User: The target is the DNA-binding transcriptional activator CusR.

Target sequence: MTRGATRITLTSKEFTLLEFFLRHQGEVLPRSLIASQVWDMNFDSDTNAIDVAVKRLRAKIDNDFEPKLIQTVRGVGYMLEVPDGR

Starting nanobody, numbered sequentially: QVQLQESGGGLVQAGDSLRLSCAASGRTISTYLVGWFRQAPGKEREFVAASASGTYYADSVKGRFTISRNNAKNTVYLQMNSLKPEDTAVYYCVAASPYLAPLAEIAAAYNYWGQGTQVTVSS

The two are predicted to dock like this:
Amino acid sequence: MTRGATRITLTSKEFTLLEFFLRHQGEVLPRSLIASQVWDMNFDSDTNAIDVAVKRLRAKIDNDFEPKLIQTVRGVGYMLEVPDGR
Amino acid sequence: QVQLQESGGGLVQAGDSLRLSCAASGRTISTYLVGWFRQAPGKEREFVAASASGTYYADSVKGRFTISRNNAKNTVYLQMNSLKPEDTAVYYCVAASPYLAPLAEIAAAYNYWGQGTQVTVSS
Repeated sequence: MTRGATRITLTSKEFTLLEFFLRHQGEVLPRSLIASQVWDMNFDSDTNAIDVAVKRLRAKIDNDFEPKLIQTVRGVGYMLEVPDGR
Repeated sequence: QVQLQESGGGLVQAGDSLRLSCAASGRTISTYLVGWFRQAPGKEREFVAASASGTYYADSVKGRFTISRNNAKNTVYLQMNSLKPEDTAVYYCVAASPYLAPLAEIAAAYNYWGQGTQVTVSS
């Protein structure tokens, strides 16, 4: 399912992941939490799908733009943070 | 914080025009991503239009609706022409950081929402 703003096309999973990040702006989301909330998986599941989905999402909404919105928190998970402008 | 207040809604007939206004207060929104969403009874919120560096429209309203703003008045407008019964909905003014402009069609991107104004288009 896609919702293109400025011609961005997202798969259903990418949209769900992005919506989760947007609802939790500024919060570090552990990979296990993302797995349970977006993929309906427990923490024992293969979380490689999460990293692939984040990479794909970054390619669509982040790689060509500044500032970067999606941050990697090494060893923990990911965070979407909108800079607090001056 | 930004507070948004819509006005200009009402009951009109198919083919008519309406202009919605959205007054912003609390902060200047001149650089913000601003826009309009709508929600018909029993349906999910639907993107209508957004303005940032450019303007963006849902396919269902292209050519009929125009978003604009007056930064001196801190106000956003939605000009709605050639209204159809399917345009009947509560219309919400929305705003977010300009950094979220690539995500303008996603409701979750918007931090600030007005209370909504009802637009009803009878056949």

Model: All structures and binding changes here come from computational predictions, not measurements.

User: Suppose the binder carries proline 102 to leucine and isoleucine 106 to phenylalanine. Does it bind more poorly?

Model: No, it is predicted to bind about as well. In CDR3, Leu102 keeps target Phe65 and adds Ile8 and Ile61, while Phe106 adds target Leu10 to Phe15, Leu18 and Leu22. The pose shifts, and the extra hydrophobic contact brings no clear gain. The starting design remains the parent sequence.

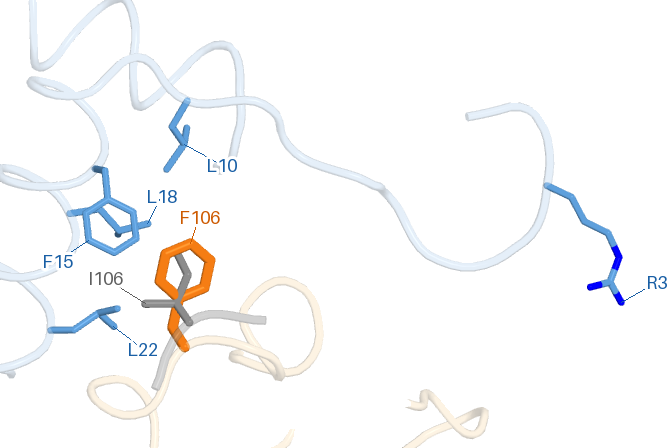
Isoleucine 106 to phenylalanine, old side chain gray and new orange, with target Leu10, Phe15, Leu18 and Leu22 in blue. The close-ups each come from a single predicted structure, whose polar contacts are dashed; the text goes by what most predictions agree on, which may be fewer bonds.

User: Do tyrosine 99 to arginine and glutamate 105 to tryptophan improve binding?

Model: Yes, in the prediction. Tyr99 rests against target Pro67, Val82 and Pro83. Arg99 instead forms a salt bridge with Asp62, hydrogen-bonds to the Ile61 and Pro67 backbones, and lies along Phe65, Pro67 and Leu69. Glu105 only grazes the target, whereas Trp105 meets its Arg3 and Ile8 in a shifted pose. Either CDR3 edit could contribute, and both enter the parent sequence.

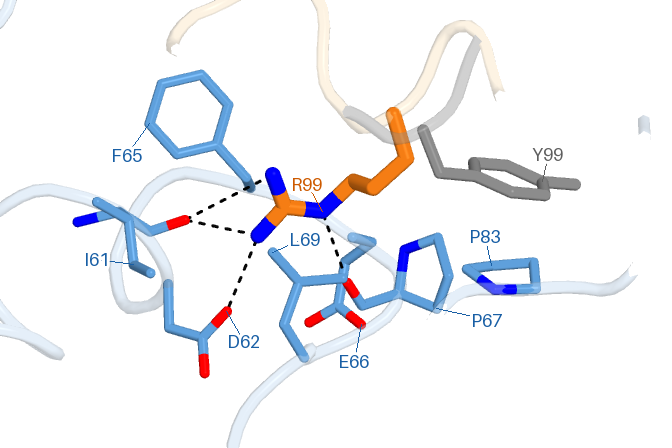
Tyrosine 99 to arginine, with target Ile61, Asp62, Phe65, Pro67 and Leu69.

User: Is the variant with tyrosine 56 to asparagine and isoleucine 106 to arginine predicted to bind better?

Model: No, predicted far worse. Position 56, in CDR2, has no stable contact either way. Ile106 sits on target Phe15 and Leu18; in a different pose, Arg106 pairs with Glu19 but approaches the like-charged Arg23. A salt bridge seems a poor exchange for hydrophobic packing here.

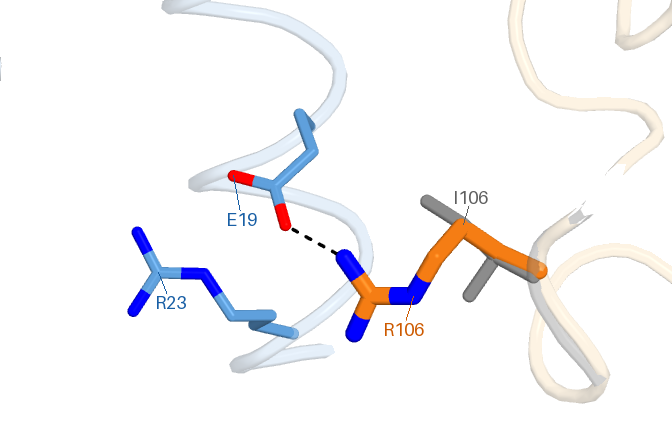
Isoleucine 106 to arginine near target Glu19 and Arg23, with the old binder overlaid on the new pose.

User: Predict how tyrosine 32 to aspartate and arginine 99 to lysine shift affinity.

Model: Downward; affinity likely drops sharply. CDR1 position 32 loses target Gly85. Lys99 pairs with target Asp84, giving up Asp62 and the backbone hydrogen bonds. Lysine keeps the charge but probably cannot replace arginine's branched set of donors, though Asp32 may share the blame.

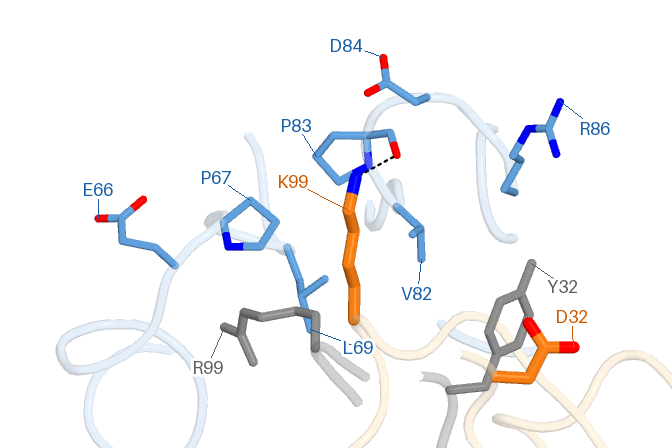
Arginine 99 to lysine and tyrosine 32 to aspartate, with target Pro67, Val82 and Asp84.

User: Is the interaction likely to be reinforced by proline 98 to arginine and alanine 109 to proline?

Model: No, likely badly undermined. Pro98 has no stable contact, and Arg98 just brushes target Arg86. Pro109 presses on target Leu22 more than alanine does, but the pose shifts and binder Ala108 loses that leucine. Moving a proline may reshape CDR3.

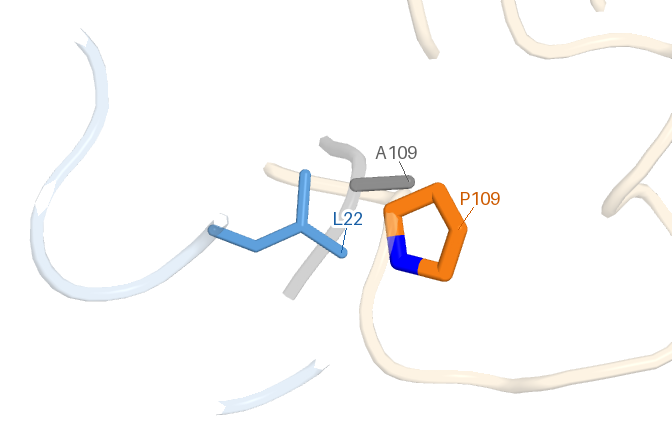
Alanine 109 to proline, beside target Leu22.

User: Would ordering asparagine 111 to arginine give me a better binder?

Model: Yes, a better binder by prediction, so it joins the parent sequence. Asn111, late in CDR3, grazes target Gln25, and Arg111 has no lasting contact, which leaves the gain unexplained.

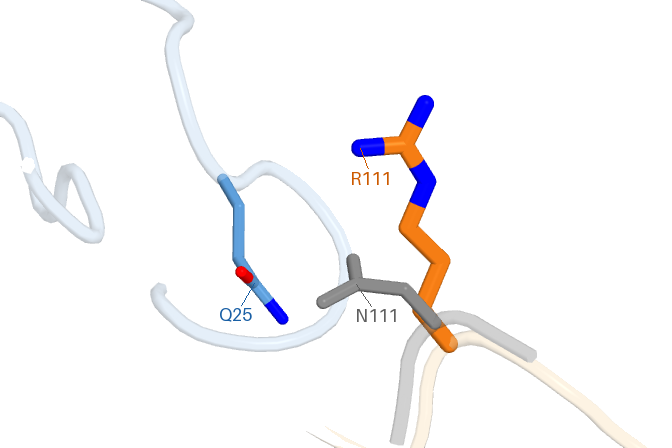
Asparagine 111 to arginine, near target Gln25.

User: Suppose I add tyrosine 57 to asparagine and serine 97 to tyrosine. Is the binder poorer?

Model: No, it is predicted to be better, and both edits carry forward. CDR2 position 57 only skims the target's N-terminus either way. Ser97 touches target Val82, while the larger Tyr97 also covers Gly85 and Arg86. Binder Pro98 now meets Arg86 too, and Arg99 forms a backbone-to-backbone hydrogen bond with it. The ring may help secure the target's C-terminal tail.

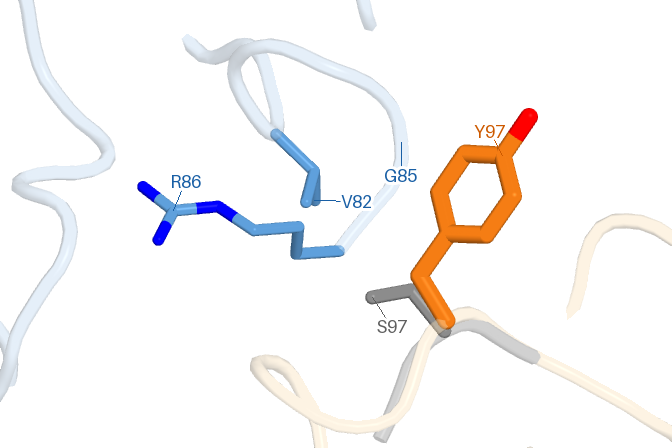
Serine 97 to tyrosine, with target Val82, Gly85 and Arg86.

User: Do aspartate 59 to glutamine and leucine 103 to aspartate improve binding?

Model: No, predicted binding is much worse, and no reliable pose emerges. In the parent sequence, CDR2's Asp59 pairs with target Arg3, and Leu103 nestles against target Leu18 and Leu22. Removing a salt bridge and putting charge on a hydrophobic patch could both hurt.

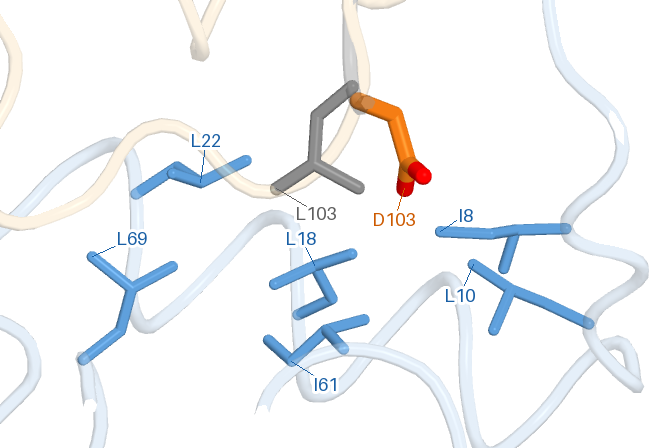
Leucine 103 to aspartate, overlaid on the earlier pose, with target Leu18 and Leu22.

User: Is the variant with tyrosine 56 to glutamate and alanine 109 to valine predicted to be better?

Model: No, predicted worse. Position 56 loses target Ala5. Ala109 touches target Leu22 and hydrogen-bonds through its backbone to Gln25, but Val109 hardly reaches either. The pose shifts, and binder Leu103 and Ile106 also lose Leu22, suggesting little room for a branched side chain.

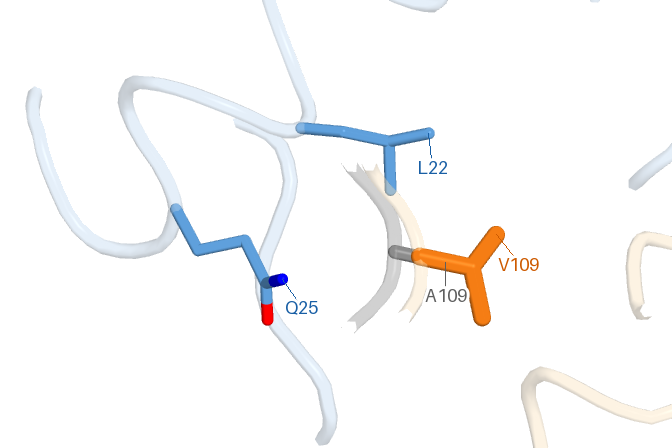
Alanine 109 to valine, with target Leu22 and Gln25.

User: Which way does arginine 99 back to tyrosine move affinity?

Model: Steeply downward, in the prediction. Tyr99 lies against target Pro67, Leu69 and Val82 but loses the Asp62 salt bridge and every hydrogen bond. The pose shifts, and the binder's hold on the tail loosens. This lone edit shows that arginine matters, probably through its polar network.

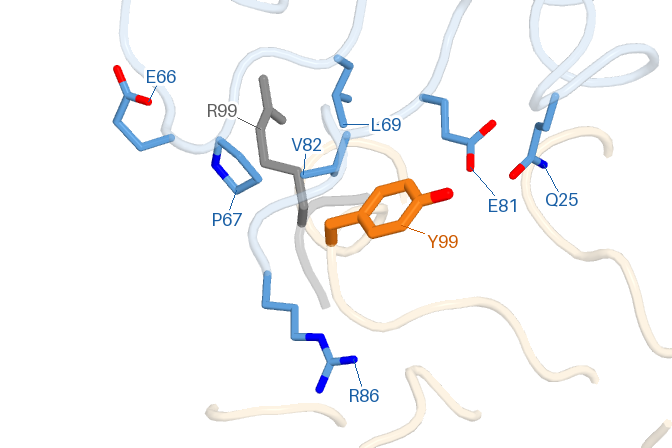
Arginine 99 to tyrosine, with target Pro67, Leu69 and Val82.

User: Are proline 98 to valine and leucine 103 to tyrosine likely to reinforce the interaction?

Model: No, they likely weaken it greatly. Position 98 loses target Arg86, as does the backbone of binder Arg99, and binder Arg27 ends up near that like charge. Tyr103 keeps target Leu18 but trades Leu22 for Ile61. A less rigid loop or an oversized ring could be responsible.

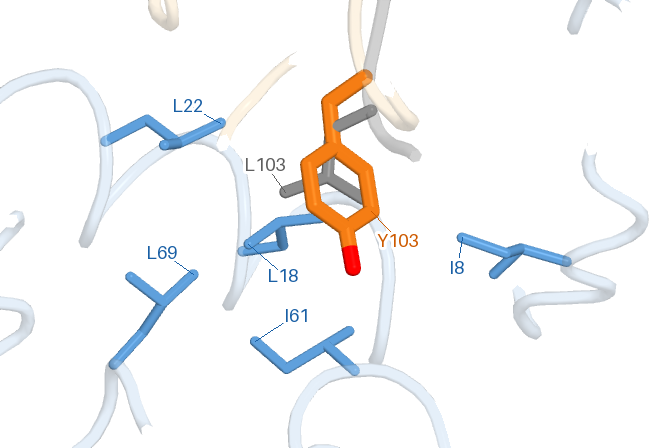
Leucine 103 to tyrosine, with target Leu18, Leu22 and Ile61.

User: Would ordering tyrosine 97 to aspartate get me a better binder?

Model: No, a far worse one is expected. Asp97 keeps only target Val82, and binder Pro98 and Arg99 both let go of Arg86. Even with that target arginine nearby, a large ring apparently serves better than a short acid.

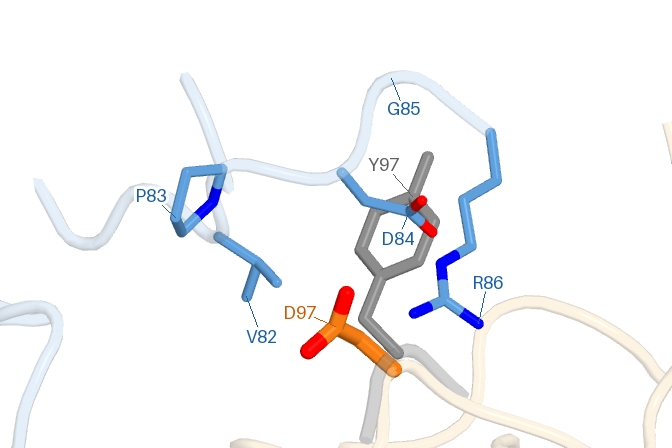
Tyrosine 97 to aspartate, with target Val82, Gly85 and Arg86.

User: Suppose alanine 108 to isoleucine and arginine 111 to tryptophan are present. Is binding poorer?

Model: Yes, predicted far poorer, without a dependable pose. In the parent sequence, Ala108 fits against target Leu22 and Arg111 skims Gln25. Added bulk may crowd this edge, but the two effects cannot be separated.

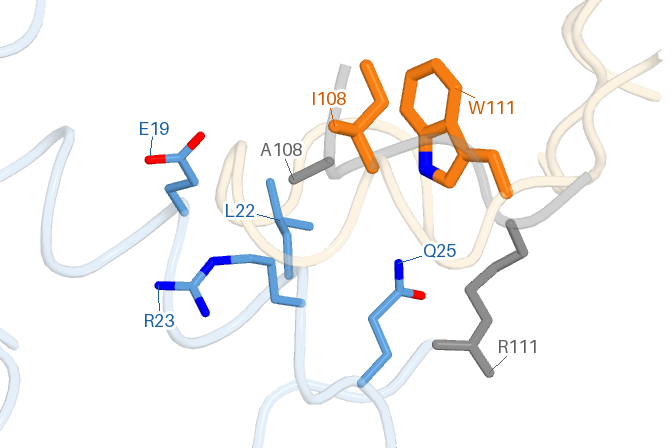
Alanine 108 to isoleucine and arginine 111 to tryptophan, overlaid on the earlier pose near target Leu22 and Gln25.

User: Does arginine 99 to tyrosine improve binding when paired with arginine 111 to lysine?

Model: No, modelled binding is much worse. Tyr99 touches target Pro67, Leu69, Val82 and Pro83, again without arginine's polar bonds, and Lys111 has no stable contact. The tyrosine is already very costly alone, so this says little about lysine.

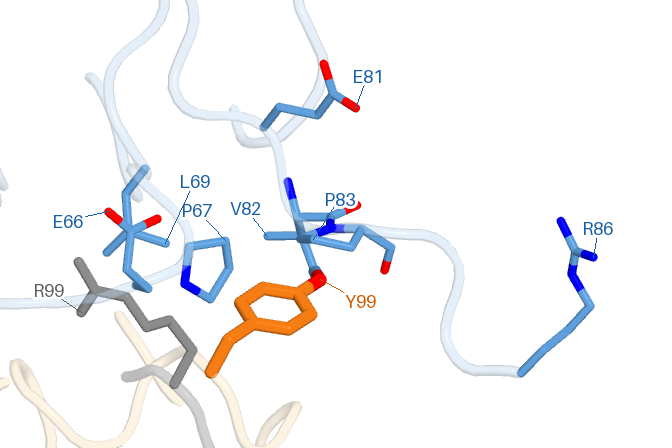
Arginine 99 to tyrosine, with target Pro67, Leu69, Val82 and Pro83.

User: Is the variant with leucine 100 to serine and arginine 111 to glutamate predicted to bind better?

Model: No, predicted far worse, and its placement is uncertain. Leu100 covers target Leu69 and Val82, which a small polar serine probably cannot do. The charge reversal at binder position 111, near target Gln25, may also count.

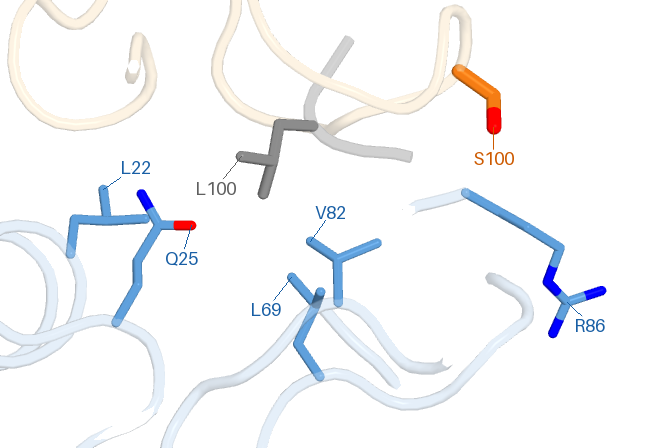
Leucine 100 to serine, overlaid on the earlier pose, with target Leu69 and Val82.

User: Predict the affinity shift for tyrosine 97 to serine and tryptophan 105 to glutamate.

Model: Downward; affinity likely drops. Both restore starting residues. Ser97 retains just target Val82, and the neighbouring contacts with Arg86 disappear. Trp105 lies on target Leu10 and Phe15 in the parent sequence, while Glu105 touches only Arg3. Losing either ring could explain the decline.

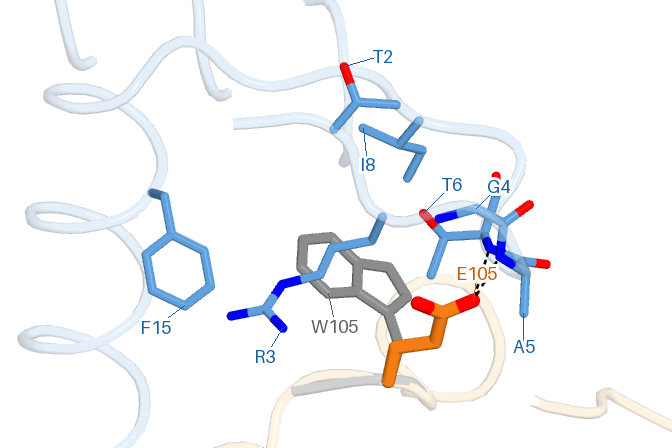
Tryptophan 105 to glutamate, with target Arg3 and Phe15.

User: Is asparagine 57 to methionine likely to reinforce the interaction?

Model: No, it likely leaves it much as is. Asn57 grazes target Arg3, and Met57 makes no lasting contact. Binder Trp105 gains Arg3 while Tyr56 loses target Ala5. Position 57 looks peripheral, and the parent sequence stands.

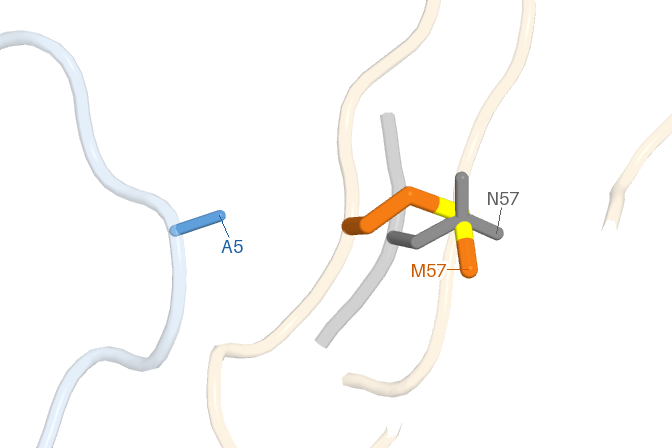
Asparagine 57 to methionine, with target Ala5.

User: Which design is best overall?

Model: The parent sequence, carrying Asn57, Tyr97, Arg99, Trp105 and Arg111. It is predicted to bind far better than the starting design, with a confidently modelled interface.

Final sequence: QVQLQESGGGLVQAGDSLRLSCAASGRTISTYLVGWFRQAPGKEREFVAASASGTYNADSVKGRFTISRNNAKNTVYLQMNSLKPEDTAVYYCVAAYPRLAPLAWIAAAYRYWGQGTQVTVSS

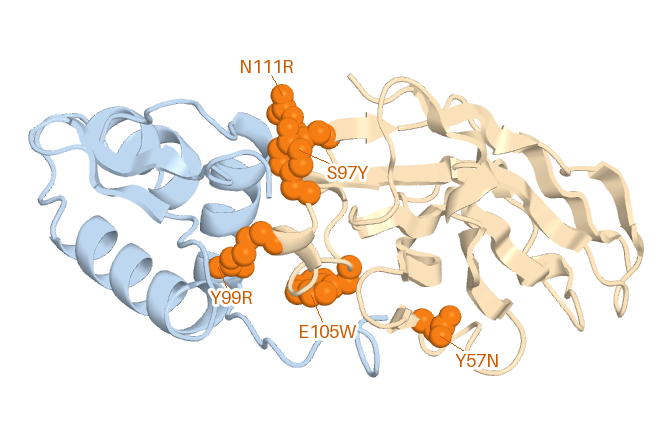
The final complex, target pale blue and binder pale orange, with side chains that differ from the start as orange spheres.

User: What does this target want from a binder?

Model: The predictions favor an interface carried by CDR3. Binder Arg99 anchors it to target Asp62 and the nearby backbone, while Tyr97, alongside Pro98, covers the tail from Val82 to Arg86. Both are supported by single edits, as is Arg111, whose benefit has no evident contact behind it.

Paired edits suggest the rest. Keep hydrophobic side chains at binder positions 100, 103, 105 and 106, facing target Leu10, Phe15, Leu18, Leu22, Leu69 and Val82. Keep small alanines at 108 and 109 beside target Leu22, and an acid at 59 for target Arg3.

The predictions argue against replacing binder Arg99, shrinking Tyr97, putting charge on the hydrophobic patch, or adding bulk at 108 and 109.